The target is the regulatory protein MarR from Spirochaetota: MHQQLCALKDILRSITQLEEAIQATYHISLTEAMVLCAIDGGCRYAHDLAEDVGLSPSRLSRIIAGLERKGLLEREQNREDRRHWQNRPTEAGKTLLVHMKTEGIDIPPALESIILVHEKE

The starting design is a minibinder of 72 residues: PSESERKLKAVIEKLESLLKESESVKILEKVKRIGQALWFLTYIVNGNKLADLVARLRTIAKNSGRKISALQ

This is the structural model for those sequences.
Amino acid sequence: MHQQLCALKDILRSITQLEEAIQATYHISLTEAMVLCAIDGGCRYAHDLAEDVGLSPSRLSRIIAGLERKGLLEREQNREDRRHWQNRPTEAGKTLLVHMKTEGIDIPPALESIILVHEKE
Amino acid sequence: PSESERKLKAVIEKLESLLKESESVKILEKVKRIGQALWFLTYIVNGNKLADLVARLRTIAKNSGRKISALQ
């Protein structure tokens, strides 16, 4: 009867472990990694980005500033819309993303079993 | 569907139920954390299987976020 609550606790613990693994290897938070991924995936404008990543505008602004301070993100003036700027990964940011995709992250077993149950790939 | 996938769906249903019953801020943050982690994993490991669960978590969080904002 408590199996769903145990599963919830296991998932939350696994997410904490994922957060710690990202921080230890890449020195960014999971939220920072998520925002960087979203921008790399094509979400270039701040107002669309906040909705896509599920953050308040103020939290998103702080995350973007942190990524800029770490040299992973930069602003550029939009050549198609001259009154606006947009976010883009720096070369360091792109290198970090490629590294995460190729070298991987230590994914906790509970999350890994969910992802890898792709069966016959 | 896998047993692991069924467990995750059950957890999401439990979180939705808890959010309806109790102080929603703490539970809402848990929903957001899970959704963010799963979204990140779909991007990094190319796991499209999780996309529907991410969308469901985002919807739960969005609906509850509106209620919380209206109360505060």

All structures and binding outcomes described here are computed, and none has been measured.

## Mutant 1: Lys14

Were the binder to take on p.Lys14Arg, the predicted result would be no change in binding. In the binder's first helix, Lys14 only grazes target Gln4, whereas arginine lies against it. The closer contact brings no evident benefit, and the starting design remains the parent for the next mutant.

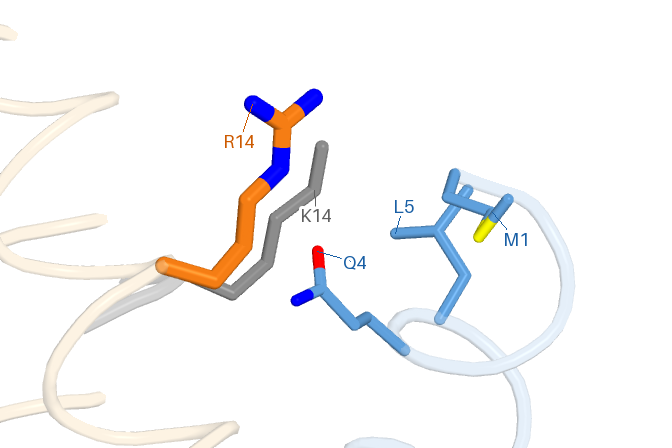
The p.Lys14Arg site, with the old side chain in gray, the new one in orange, and target Met1, Gln4 and Leu5 in blue. Throughout, dashed lines are the polar contacts of just the one model drawn; only those that persist from model to model count as bonds in the text.

## Mutant 2: Ile44 and Lys62

After p.Ile44Arg + p.Lys62Glu, the binder is expected to match the parent in affinity. Ile44, in the second helix, rests on target Met100 and Lys101, which arginine scarcely touches. In the third helix, position 62 loses its salt bridge to target Glu51. The binder shifts and finds other contacts, which may offset these losses. Neither change is kept.

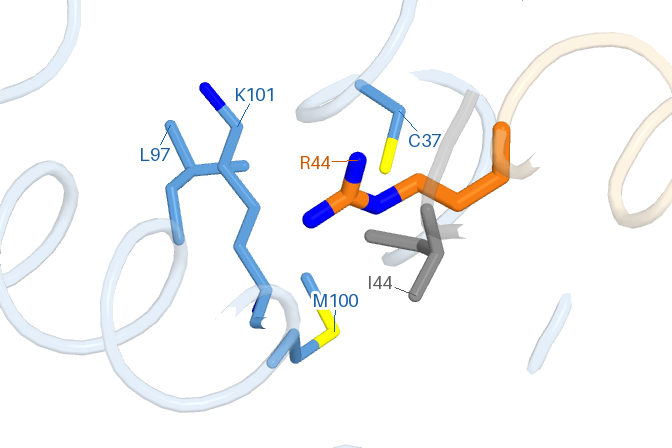
The p.Ile44Arg site, with target Cys37, Leu97, Met100 and Lys101.

## Mutant 3: Thr42

Introduced into this binder, p.Thr42Glu is a predicted improvement for binding. Thr42, in the second helix, has no lasting contact with the target, and the longer glutamate only just reaches target Ile115. So marginal a contact does not explain the gain. This mutant becomes the parent.

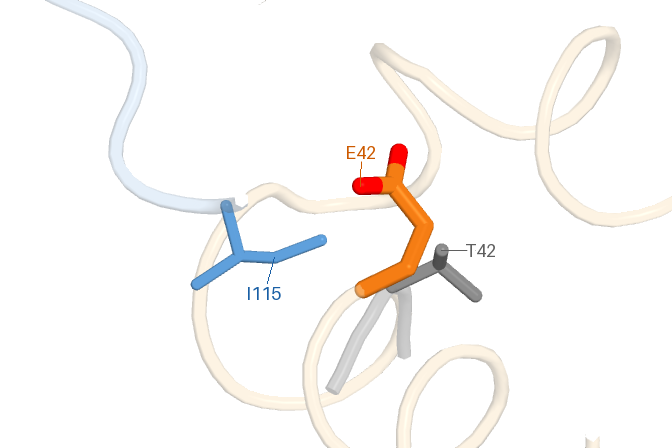
The p.Thr42Glu site, with target Ile115.

## Mutant 4: Gly65

Provided p.Gly65Met is present, the binder's hold on the target is predicted to tighten. Gly65, in the third helix, makes no stable contact, while methionine reaches Gly54 and Ser56 in a target loop, probably covering surface that glycine leaves bare. Binder Gln36 also gains a hydrogen bond to the backbone of target Gly54, and binder Arg58 trades a backbone hydrogen bond with target Asp52 for a salt bridge. The change is carried forward.

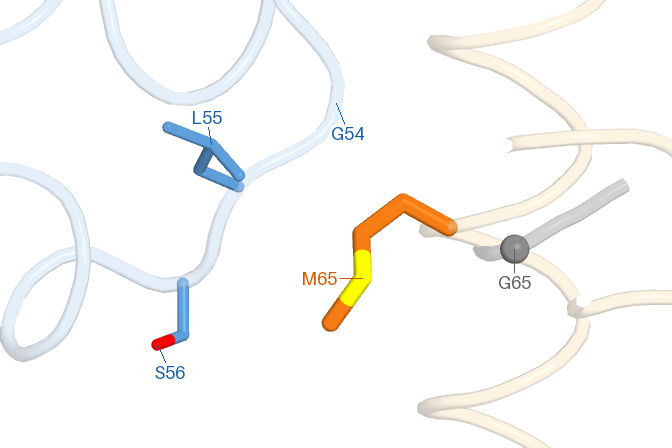
The p.Gly65Met site, with target Gly54, Leu55 and Ser56 and the old binder superposed on the new pose.

## Mutant 5: Pro1

Were the binder to adopt p.Pro1Met, its computed binding would stay about the same. Neither residue engages the target steadily from the binder's amino terminus, and contacts rearrange elsewhere to no net effect. Proline stays.

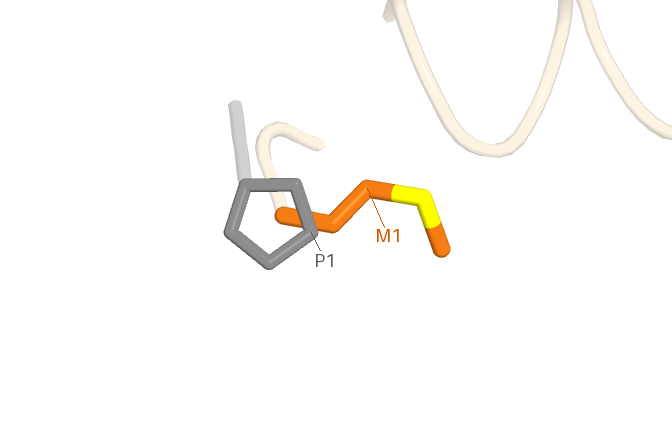
The p.Pro1Met site, with no target residue near enough to draw.

## Mutant 6: Lys32 and Trp39

After p.Lys32Gln + p.Trp39Met, the binder shows a predicted gain in affinity over the parent. Both positions lie in the second helix. Lys32 sits near the like charge of target Arg59, whereas neutral glutamine hydrogen-bonds to the backbone of target Gly54. Trp39 covers target Met34, Cys37 and Ala38, while the slimmer methionine settles against target Val53. Relief of repulsion, the new bond or a better nonpolar fit could each contribute, but their effects cannot be separated. Both changes enter the parent.

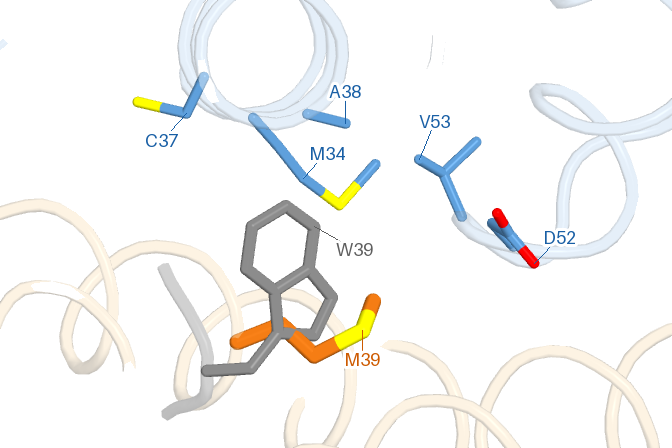
The p.Trp39Met site, with target Met34, Cys37, Ala38, Asp52 and Val53.

## Mutant 7: Ser17

In this binder, p.Ser17His is modelled as a neutral change for binding. Ser17, in the first helix, hydrogen-bonds to target Gln4, and histidine leans against that residue instead. One modest interaction seems to stand in for another, and serine is retained.

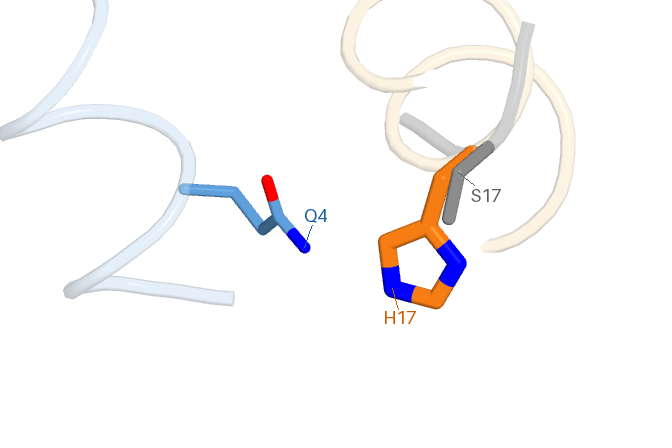
The p.Ser17His site, with target Gln4.

## Mutant 8: Glu21 and Phe40

With p.Glu21Arg + p.Phe40Tyr present, the binder's grip is expected to hold. Position 21 gives up only a glancing contact with target Met1. Phe40, in the second helix, occupies a hydrophobic pocket formed by target Leu18, Ile22, Leu30, Ala33, Met34, Cys37, Met100 and Ile105. Tyrosine keeps all these partners except Ile105, suggesting that its hydroxyl is tolerated. The parent is unchanged.

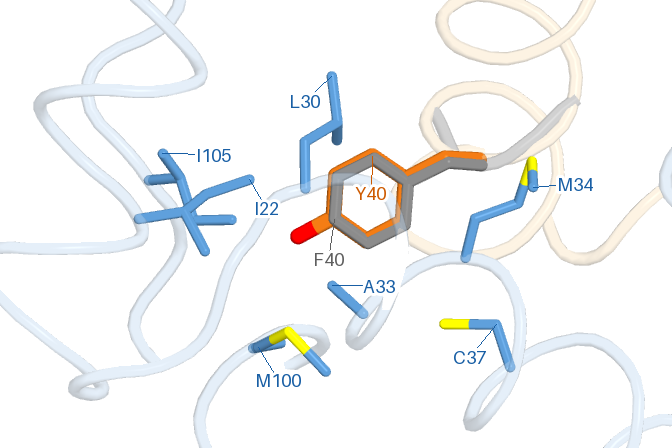
The p.Phe40Tyr site, with target Ile22, Leu30, Ala33, Met34, Cys37, Met100 and Ile105.

## Mutant 9: Val11 and Phe40

Were the binder to take on p.Val11Leu + p.Phe40Met, no change in binding would be predicted. Val11, in the first helix, fits against target Ile11 and Ile114, while leucine merely brushes target Leu8 and Ile114. Met40 stays in the pocket but loses target Leu18, Met100 and Ile105. A flexible nonpolar chain may fill enough of the space, although the thinner contacts do not readily explain the parity. Neither change is adopted.

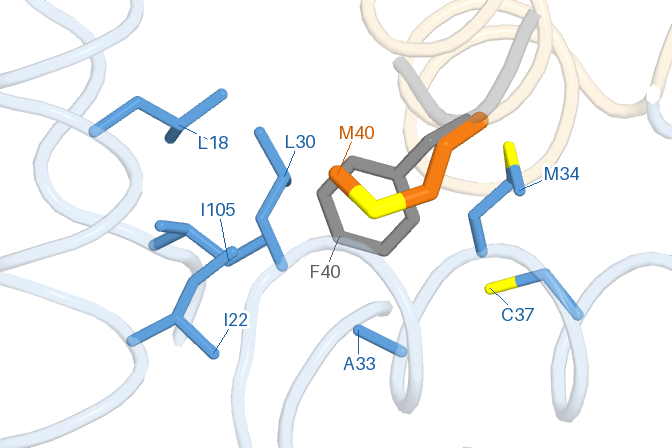
The p.Phe40Met site, with target Leu18, Ile22, Leu30, Ala33, Met34, Cys37 and Ile105.

## Mutant 10: Gln36 and Glu42

After p.Gln36Asn + p.Glu42Phe, the binder shows a computed loss in affinity relative to the parent. From the second helix, Gln36 hydrogen-bonds to the backbone of target Val53 and Gly54. Asparagine, one methylene shorter, keeps only the Val53 bond. Phe42 lies against target Ile115, as Glu42 now does in the parent, and binder Met39 loses target Val53. Shorter reach at position 36 is a plausible cause, but either change could be responsible, and both are discarded.

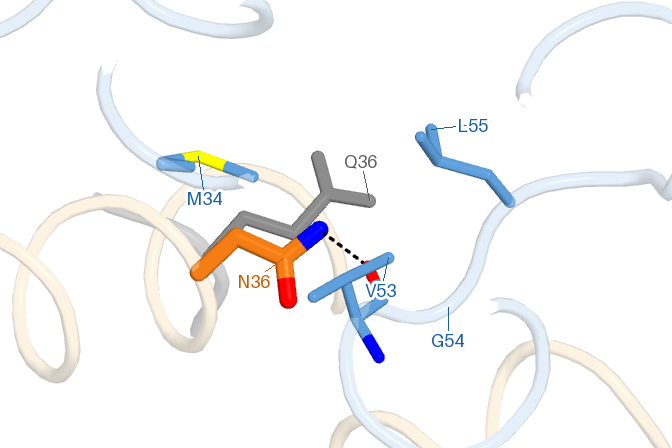
The p.Gln36Asn site, with target Met34, Val53, Gly54 and Leu55.

## Mutant 11: Leu18

Introduced into the binder, p.Leu18Gln is a severe setback for predicted binding. Leu18, in the first helix, rests on target Met1 and Gln4, and the polar glutamine holds neither. The binder shifts, with its Val11 leaving target Ile11 and Ile114 for Ala7. The leucine therefore appears to help seat the whole helix, and it stays.

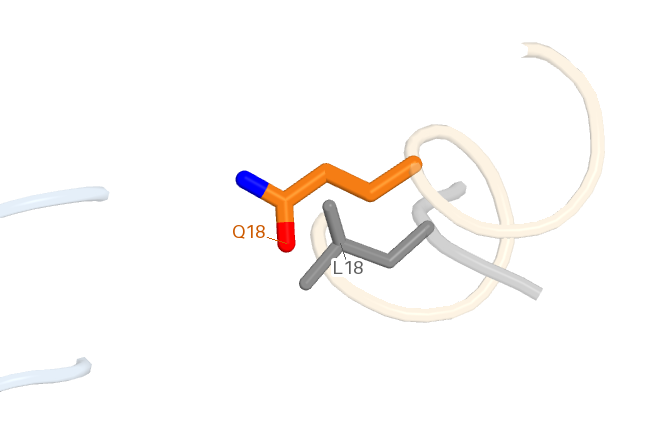
The p.Leu18Gln site, with the old binder superposed on the new pose and no target residue near enough to draw.

## Mutant 12: Ser4

Provided p.Ser4Trp is present, the binder's modelled hold on the target loosens. Early in the first helix, Ser4 sits against target Ile114 and hydrogen-bonds to the backbone of target Leu116. Tryptophan loses that bond and only skims the surface, while binder Lys7 and Leu8 lose target Ser113 and Ile114, respectively. The indole is probably too bulky for so close an approach. The change is dropped.

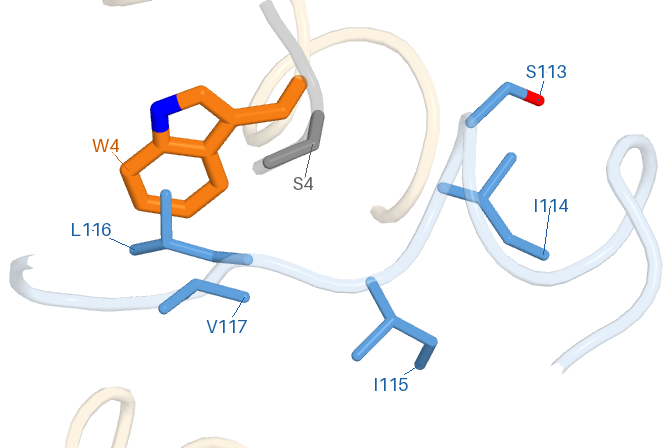
The p.Ser4Trp site, with target Ser113 through Val117.

## Mutant 13: Met39

Were the binder to acquire p.Met39Gln, the predicted result would be a large loss of binding. Glutamine gives up methionine's contact with target Val53, meeting target Met34 and Tyr45 and bonding to the backbone of target Asp52. The binder moves, and its Gln32 loses the bond to target Gly54. Although similar in length to methionine, the amide seems to favor a poorer seating. Methionine is retained.

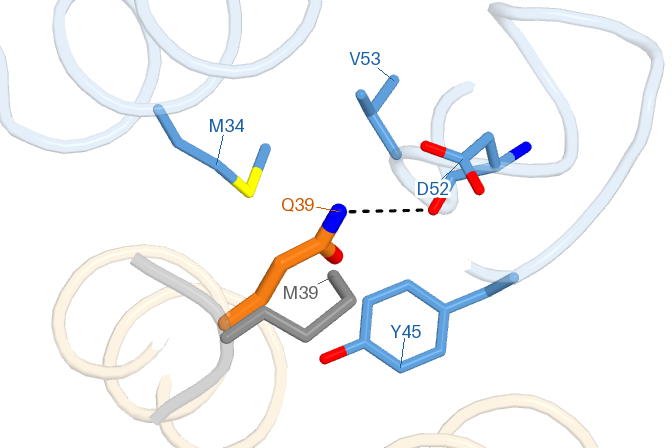
The p.Met39Gln site, with target Met34, Tyr45, Asp52 and Val53.

## Mutant 14: Phe40 and Leu41

After p.Phe40Tyr + p.Leu41Pro, the binder falls far below the parent in predicted affinity. In the parent, Leu41 nestles among target Leu18, Ile107, Leu111 and Ile115, beside the pocket that holds binder Phe40. The mutant cannot be placed reliably, so its contacts are unknown. Tyrosine is tolerated in mutant 8, making proline the likelier cause: it lacks a backbone amide hydrogen and could distort the second helix. Both changes are rejected.

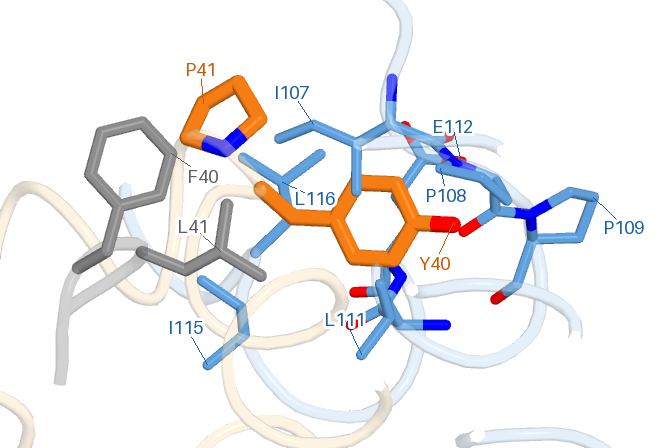
The p.Phe40Tyr + p.Leu41Pro mutant superposed on the parent's pose, with target residues including Ile107, Leu111, Ile115 and Leu116.

## Mutant 15: Leu38

Placed in this binder, p.Leu38Phe is predicted to be neutral for binding. Leu38, in the second helix, contacts target Ile115, and the larger ring adds target Leu111 and Ile114, while binder Lys7 loses target Ser113. There appears to be room for extra bulk but little reward, and leucine stays.

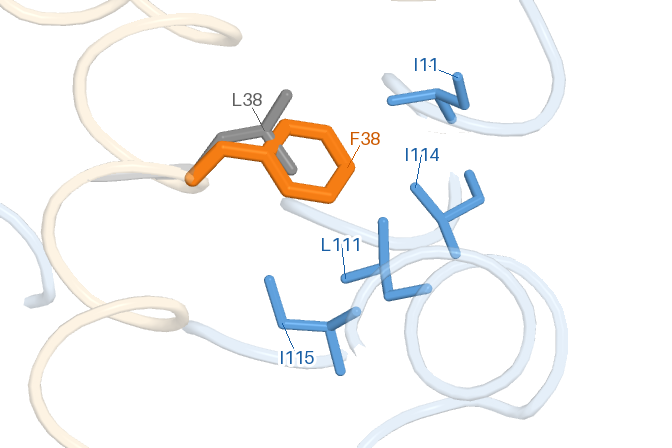
The p.Leu38Phe site, with target Ile11, Leu111, Ile114 and Ile115.

## Mutant 16: Lys62

With p.Lys62Glu present, the binder's computed grip holds steady. Both side chains lie against target Glu51, but glutamate brings like charges together. Binder Arg58 regains its salt bridge to target Asp52, which may compensate. As in mutant 2, a positive charge at position 62 looks dispensable. The parent keeps lysine.

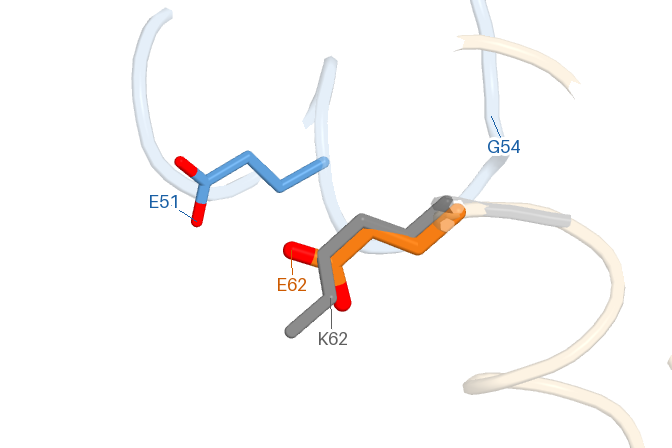
The p.Lys62Glu site, with target Glu51 and Gly54.

## Mutant 17: Ile34

Were the binder to take on p.Ile34Gly, the expected result would be a loss of binding. From the second helix, Ile34 meets Leu8, Ile11, Leu12 and Ile15 on one face of a target helix, whereas glycine hardly reaches Ile15. The change probably leaves a hydrophobic gap and may also destabilize the binder's helix. It is not kept.

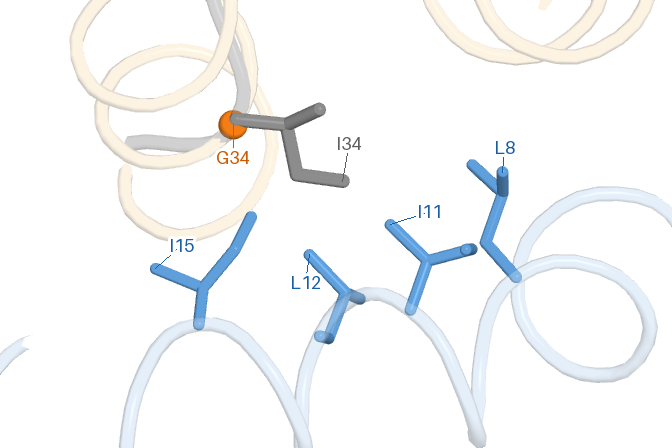
The p.Ile34Gly site, with target Leu8, Ile11, Leu12 and Ile15.

## Mutant 18: Met65

After p.Met65Leu, the binder shows parity with the parent in predicted affinity. Both side chains lie against target Gly54 and Leu55, suggesting that this loop accepts either nonpolar shape. Methionine remains.

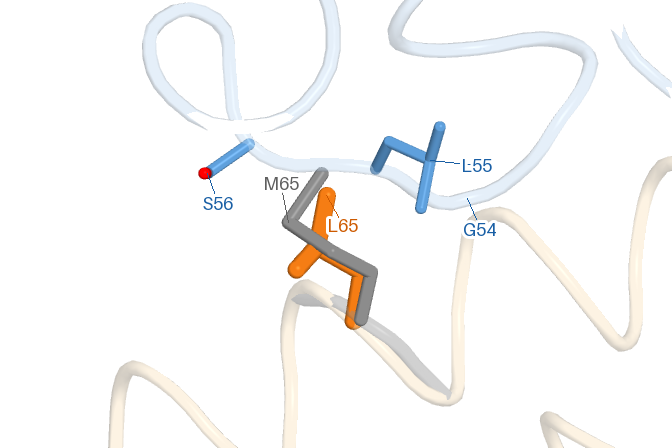
The p.Met65Leu site, with target Gly54, Leu55 and Ser56.

## What the target favors

The best design overall is mutant 6, which carries p.Lys32Gln + p.Trp39Met + p.Thr42Glu + p.Gly65Met. Its interface is modelled with confidence, and it is predicted to bind far better than the starting design.

Its sequence is: PSESERKLKAVIEKLESLLKESESVKILEKVQRIGQALMFLEYIVNGNKLADLVARLRTIAKNSMRKISALQ

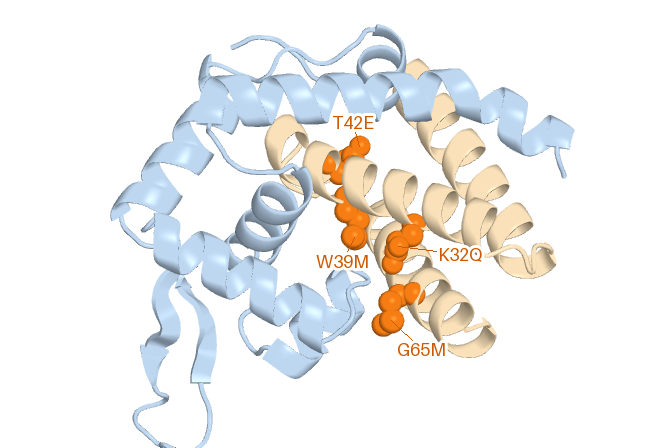
The whole final complex, with the target in pale blue, the binder in pale orange, and the side chains that differ from the start as orange spheres.

The predictions favor a binder whose second helix presents a broad nonpolar face. Ile34 covers the target helix from Leu8 to Ile15, Met39 meets target Val53, and Phe40 and Leu41 fill adjoining hydrophobic sites. Position 38 accepts phenylalanine, and position 40 appears to tolerate tyrosine or methionine. Glutamate is preferred to threonine at 42, for reasons the contacts leave unclear.

Around this core, the favored design uses glutamines at 32 and 36 to bond to the target backbone at Val53 and Gly54, with methionine or leucine at 65 covering the same loop. In the binder's first helix, the predictions prefer a small hydrogen-bonding residue at 4 and a nonpolar one at 18. Binder positions 1, 14, 17 and 62 are indifferent to the changes tried.

The predictions argue against a polar amide at binder position 18 or 39, great bulk at 4 and removal of the side chain at 34. Less certainly, because each comes paired with another change, they also disfavor asparagine at 36, phenylalanine at 42 and proline at 41.